# Designing a minibinder for an aphid SWIM-type domain protein

The target is a SWIM-type domain-containing protein from Aphidomorpha, possibly represented here by a single domain.

Target sequence: MRISLNDIFMYAKCTSSSRNLIEGEQVINSNHIVLCGKIQIENNANTTTIKSLVIQSSNLSEKPHEITGQLLMKGNLIEIIDFVCTCKAGASECCKHVVAVLLHLNR

Starting 72-residue binder: QEYSYEPVKALPKEAEANGIDFDFNPRKLKEIANPPPSSGFSEATGRKQLRWAAEFIMEINREVAERKRALQ

Here is the predicted structure of the unmutated complex.
């Protein structure tokens, strides 16, 4: 099951011209997503936990950023919940690393 | 040369046994281990990134195992 681009735009509060989206595409295109894990634990069968590792674009020799988030299956819909990144972008906006992981999950 | 990313390649199989579906691409790991000149990665940087990837996978495997035990 794949999340849609519209789901990503709504969650990240962005459009095709937003900086976080453009930079997120650059993260994917540079192969900076090292891996992405989908985790289901039996006590919450409708929820999939996403854990991903993304290389820092400006600091290739530093520890990658860790992304954690959740996808909730609601019938035929998937809800994006609480994606966070260890980068300094803060909680007020979805950073390019989170957007990159969401775009990866869309593809 | 003696350093290998074999633990990173083997760990996704172990994760699958724990019910974790890693989108694990050997091509991406191969590029990190042997980065093309245009990537901006040195070989030393690639080895560090492989080590961090292996540690990340091991941490996730441990966390899932702990959660499964707590549910029993």
């Amino acid at each position: 099951m794949r999340i849609s681009l519209n789901d990503i735009f709504m969650y990240a509060k962005c459009t095709s011209s937003s900086r976080n989206l453009i930079e997120g595409e650059q993260v994917i295109n540079s192969n900076h997503i090292v891996l992405c894990g989908k985790i289901q634990i039996e006590n919450n069968a409708n929820t999939t936990t996403i854990k991903s590792l993304v290389i820092q674009s400006s600091n290739l020799s530093e520890k990658p950023h860790e992304i954690t988030g959740q996808l909730l299956m609601k019938g035929n819909l998937i809800e994006i919940i609480d994606f966070v990144c260890t980068c300094k972008a803060g909680a007020s906006e979805c950073c390019k690393h989170v957007v990159a992981v969401l775009l990866h999950l869309n593809r | 040369q003696e350093y290998s990313y074999e633990p990173v390649k083997a760990l996704p199989k172990e994760a699958e046994a724990n019910g974790i579906d890693f989108d694990f691409n050997p091509r991406k790991l191969k590029e990190i281990a042997n980065p093309p000149p245009s990537s901006g990665f040195s070989e030393a940087t690639g080895r560090k990134q492989l080590r961090w990837a292996a540690e990340f996978i091991m941490e996730i495997n441990r966390e899932v195992a702990e959660r499964k035990r707590a549910l029993q």

The site spans target strands bearing Val34 to Gln40 and Lys51 to Leu53, plus loops containing Asn31, Ile55 and Leu60 to Pro64. The binder meets it mainly with one strand and its second and third helices.

All structures and effects on binding are computed, not measured, and reflect how a predictive model judges the interface. Each variant is built on the template, the best design so far, and replaces it only by outperforming it. Residues belong to the binder unless marked as the target's.

## S39L and A53I

Problem: Do larger hydrophobic residues help in a loop and the third helix?

Solution: Predicted binding is about the same. Ile53 rests against target Val34 and Leu53, which alanine hardly reaches, but Phe41 and Gln49 lose target Ile55. Leu39, like serine, only grazes target Leu60.

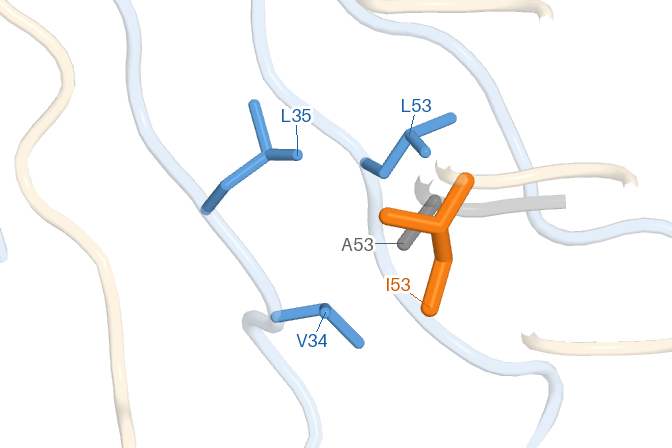
A53I beside target Val34, Leu35 and Leu53, with the old side chain gray, the new one orange and target residues blue. Each close-up shows one of several predicted models, with close polar atoms joined by dashes; the discussion ignores those that don't recur across predictions.

## R67L

Problem: What does leucine do in place of arginine late in the third helix?

Solution: The replacement is predicted to be tolerated. Arginine's contact with target Ile41 disappears, suggesting that it is dispensable.

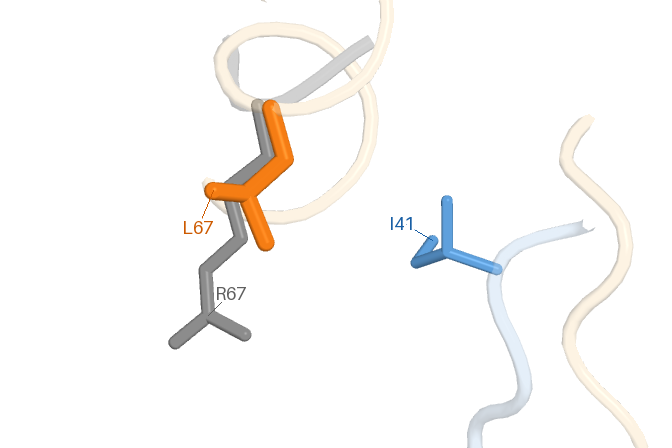
R67L near target Ile41.

## A53L and I57V

Problem: What if one third-helix side chain grows while another shrinks?

Solution: The calculation has no clear preference. Leu53 gains packing against target Val34, Leu35 and Leu53, while Val57 retreats from target Leu35. These effects may offset each other.

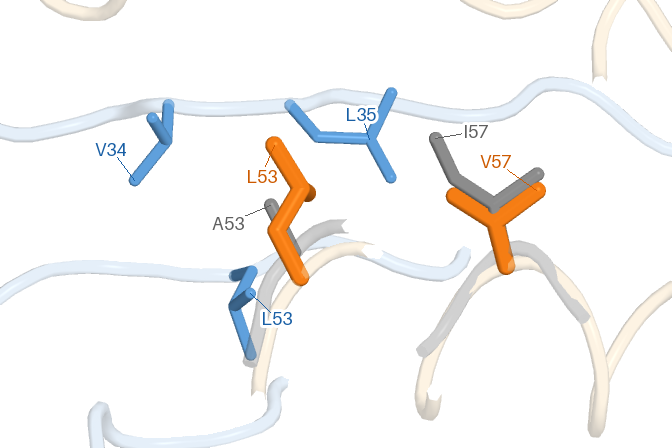
A53L and I57V with target Val34, Leu35 and Leu53.

## R67I

Problem: How does isoleucine fare at position 67?

Solution: It outperforms arginine in silico and enters the template. Both touch target Ile41, so the contacts alone do not explain the gain. Isoleucine's branching may provide a nonpolar fit that leucine misses.

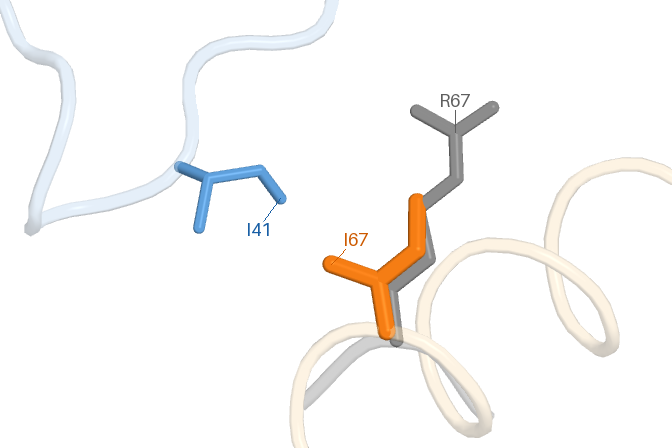
R67I near target Ile41.

## D23G and K28I

Problem: What follows from glycine in the strand and isoleucine in the second helix?

Solution: Predicted binding is weaker. Gly23 keeps the backbone hydrogen bond to target Cys36 but loses aspartate's bond to target His104. Ile28 retains target Asn31 and Ile55 but loses His32. Either replacement could be responsible.

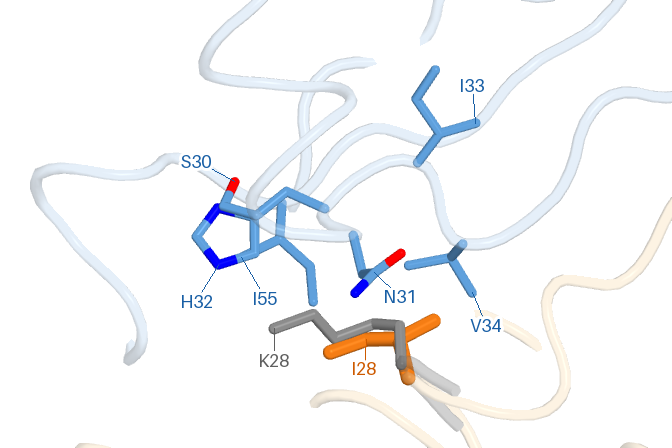
K28I among target Asn31, His32 and Ile55.

## K28L and I32L

Problem: Do two leucines suit the second helix?

Solution: The calculation favors the pair, and both are carried forward. Leu28 trades target Asn31 for Val34 while keeping target His32 and Ile55; position 32 still touches target Ile55. Asn25 gains a hydrogen bond to target Asn31. Leucine may suit this largely nonpolar patch better than lysine, though neither replacement is tested alone.

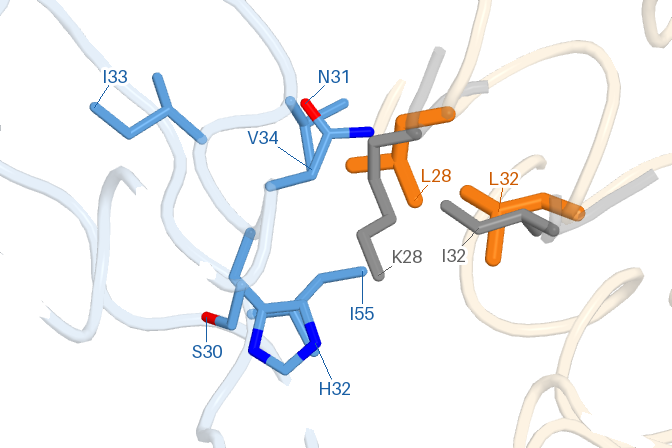
K28L and I32L near target Asn31, His32, Val34 and Ile55.

## F24L

Problem: Does the strand need an aromatic ring at position 24?

Solution: Leucine is predicted to be tolerated, without a gain, so Phe24 stays. Either side chain lies against target Leu35.

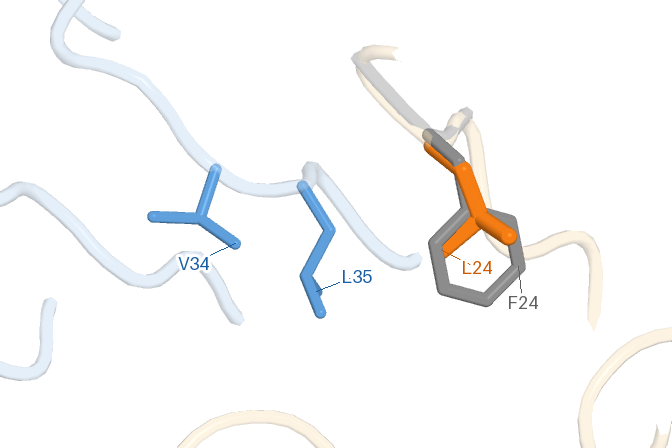
F24L beside target Val34 and Leu35.

## E14R and R27E

Problem: What do charge reversals in the first two helices do?

Solution: The variant matches the template in silico. Position 14 has no lasting target contact, and position 27 only brushes target Asn31, whichever charge each carries.

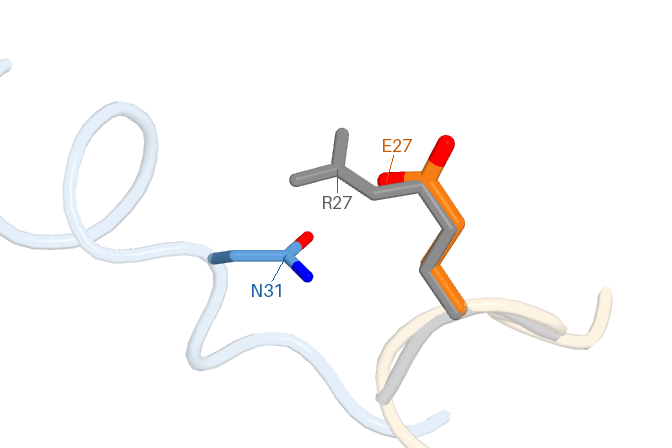
R27E near target Asn31.

## F24L and Q49R

Problem: What happens when Leu24 accompanies arginine in the third helix?

Solution: The pair is predicted to be severely damaging. Gln49 nestles against target Ile55 and Pro64 and hydrogen-bonds to the backbone of target Leu60 and Glu62. Arg49 merely leans on target Leu60, and Leu32, Phe41 and Lys48 also lose contacts. Since F24L alone is neutral on this template, the longer, charged arginine is the likely cause.

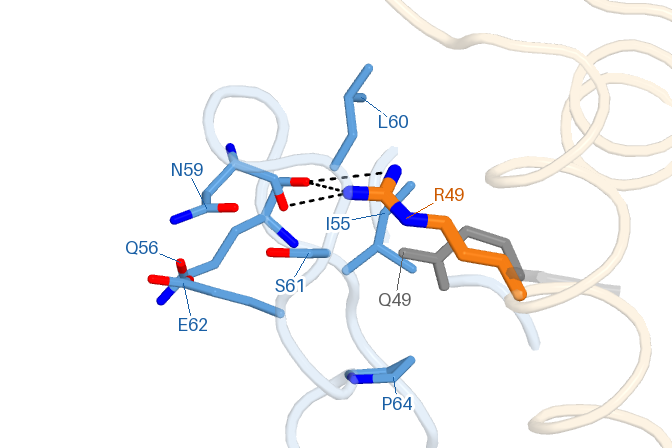
Q49R among target Ile55, Leu60, Glu62 and Pro64.

## P7D and N18L

Problem: How do two replacements in the first helix fare?

Solution: Predicted binding is stronger, and this variant becomes the template. Neither position steadily touches the target, and Asp23 and Phe24 lose some packing, so contacts offer no explanation. An effect on the binder's own fold is possible.

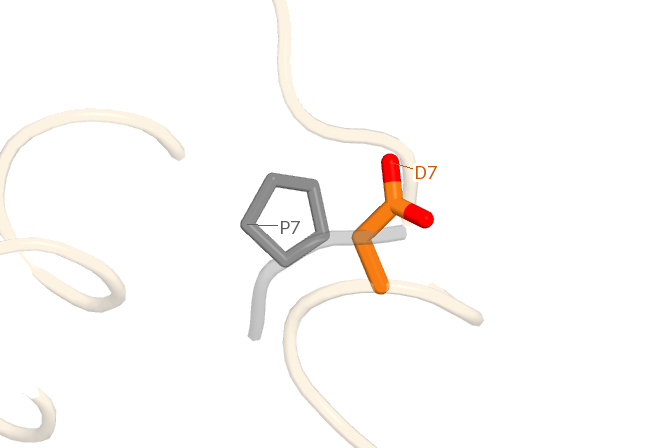
P7D, with no target residue close enough to draw.

## L28D and L71I

Problem: What about aspartate in the second helix and isoleucine near the binder's end?

Solution: This variant underperforms in silico. Asp28 exchanges target His32, Val34 and Ile55 for Asn31, and Asn25 loses its hydrogen bonds to the target. Position 71 keeps target Asn43, so suspicion falls on the short, charged aspartate, although its effect is not isolated.

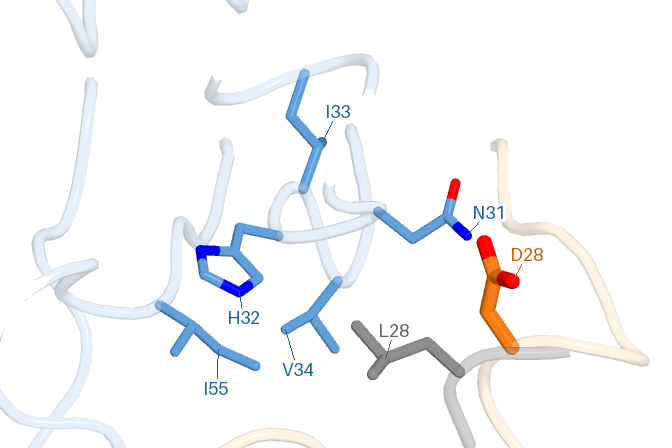
L28D near target Asn31, His32, Val34 and Ile55.

## L28Y

Problem: Does an aromatic side chain suit position 28?

Solution: Tyrosine is disfavored by the calculation. It touches target Asn31 and Ile55 but gives up His32 and Val34, and Asn25 again loses its hydrogen bonds. The ring may fit poorly where leucine lets the neighboring loop settle.

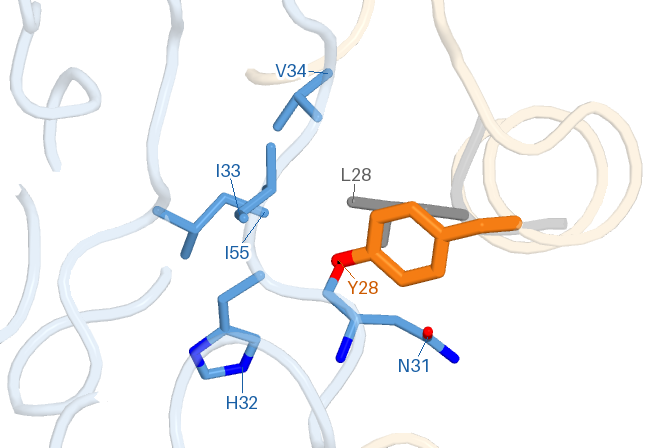
L28Y near target Asn31, His32, Val34 and Ile55.

## K48D and E63K

Problem: What do charge reversals along the third helix do?

Solution: Predicted binding hardly changes. Asp48 loses lysine's hydrogen bond to the backbone of target Ser61, and Lys63 loses glutamate's faint contact with target Lys51. Trp52 now reaches target Ser61, perhaps compensating.

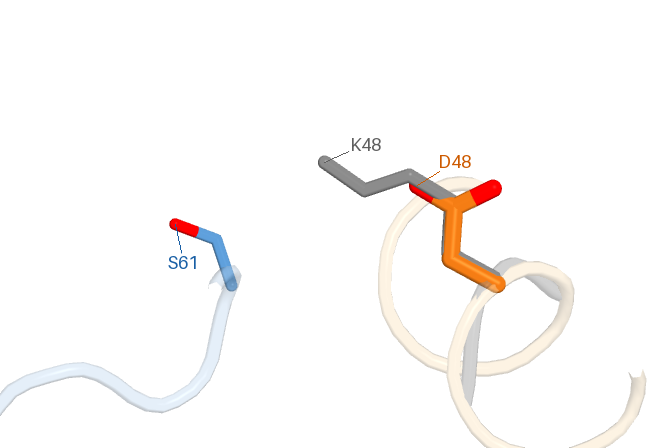
K48D beside target Ser61.

## N25D and K48E

Problem: How do acidic residues fare just after the strand and in the third helix?

Solution: They are predicted to be damaging together. Asn25 hydrogen-bonds to target Asn31, Ile33 and Val34; Asp25 instead bonds to target Cys36 and His104, suggesting that the strand slips. Leu28 and Leu32 both leave target Ile55. Glu48 loses the bond to target Ser61, but the previous variant tolerates that loss, making N25D the likelier cause.

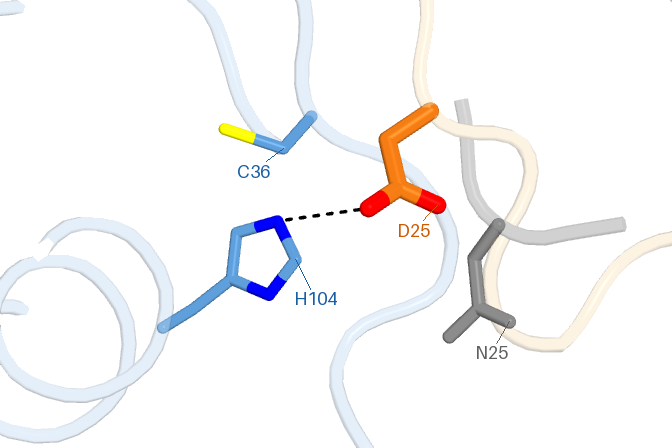
N25D near target Cys36 and His104, with the old binder laid onto the new pose.

## Q49L and E59R

Problem: What if the third helix takes leucine at 49 and arginine at 59?

Solution: The calculation rates this level with the template. Leu49 keeps glutamine's packing against target Ile55 and Pro64 without its hydrogen bonds. Position 59, previously unengaged, forms a salt bridge with target Glu66, which may mask a cost.

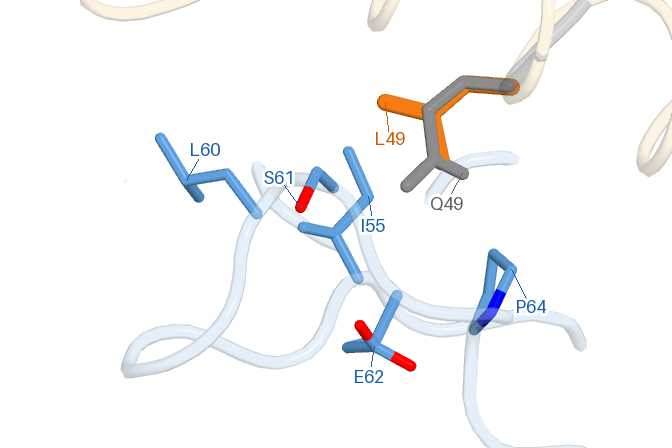
Q49L among target Ile55, Leu60, Glu62 and Pro64.

## W52M and A53W

Problem: What if tryptophan moves one position along the third helix, leaving methionine behind?

Solution: Weaker binding is predicted. Met52 keeps target Lys63 and Pro64 but loses Glu62. Trp53 presses on target Val34, while Leu28 and Leu32 lose contacts. Removing the first ring or crowding in the second could explain the result.

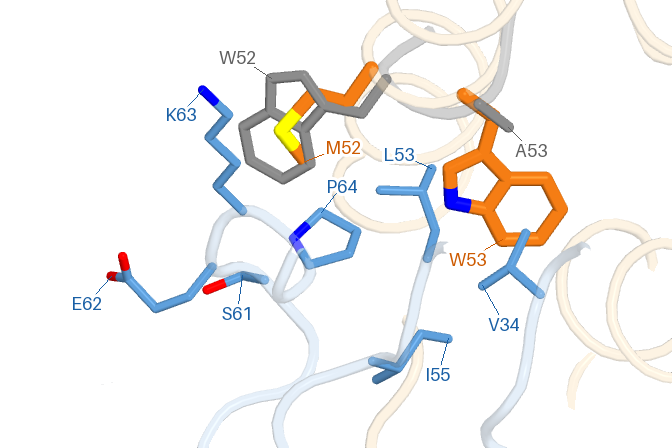
W52M and A53W with target Val34, Glu62, Lys63 and Pro64.

## F24L on the template with P7D and N18L

Problem: How does Leu24 fare now that the first helix differs?

Solution: It is predicted to be advantageous and joins the template. Here Phe24 only skims target Val34 and Leu35, and leucine restores packing against the latter. Hydrogen bonds also appear from Gly19 to target Gln40 and from Arg27 to target Asn31. The replacement's value apparently depends on its background.

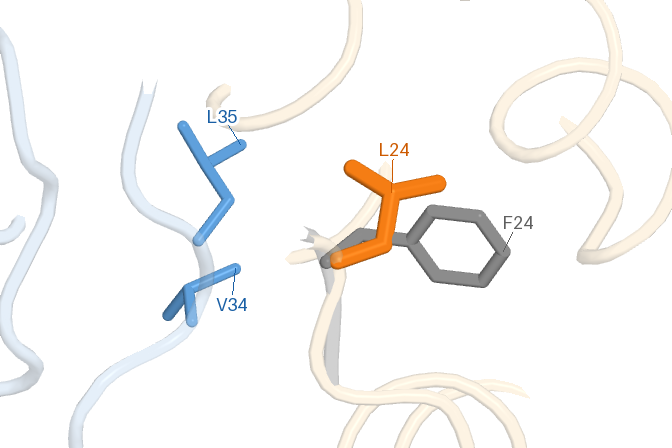
F24L beside target Val34 and Leu35.

## D21H

Problem: Does the side chain at strand position 21 matter?

Solution: Histidine is neutral in silico, so aspartate stays. The hydrogen bond to target Lys38 joins backbone atoms, which either residue supplies.

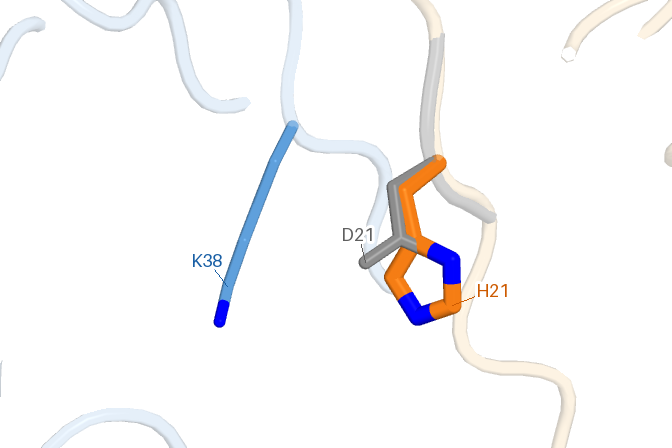
D21H beside target Lys38.

## The resulting design

The best design carries P7D, N18L, F24L, K28L, I32L and R67I. It far outperforms the start in silico, and its interface is predicted with confidence.

Final sequence: QEYSYEDVKALPKEAEALGIDFDLNPRLLKELANPPPSSGFSEATGRKQLRWAAEFIMEINREVAEIKRALQ

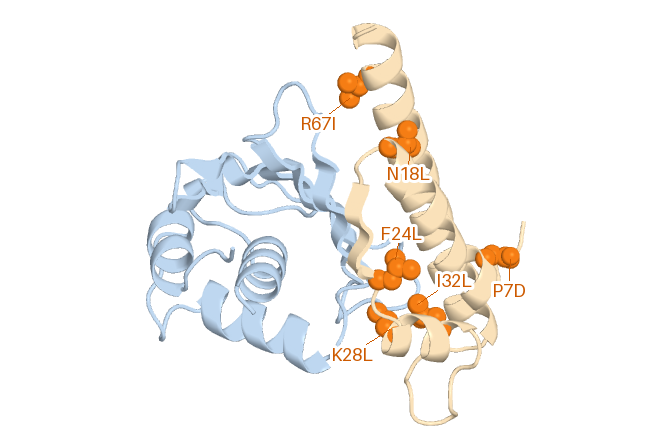
The final complex, with the target pale blue, the binder pale orange and side chains that differ from the start as orange spheres.

## What this target wants

The predictions favor a binder whose backbone, from Gly19 to Asn25, pairs with the target strand from Val34 to Gln40. Hydrophobic Ile20, Phe22 and Leu24 cover target Ile39 and Leu35, while polar Asp23 and Asn25 bond to target His104 and Asn31. Leucines at 28 and 32 cover the patch around target Val34 and Ile55.

On the third helix, Gln49 and Trp52 hold the target loop around Pro64, and Phe56 and Ile60, never varied here, lie across the target strands. Isoleucine is favored at 67, although it has no steady contact in the final model. Charges at 14, 27, 48, 59 and 63 appear flexible in the pairs tested.

The predictions argue most strongly against arginine at 49, and also against tyrosine at 28. With less certainty, since they come from paired replacements, they discourage aspartate at 25 or 28, Gly23 with Ile28, and moving tryptophan from 52 to 53.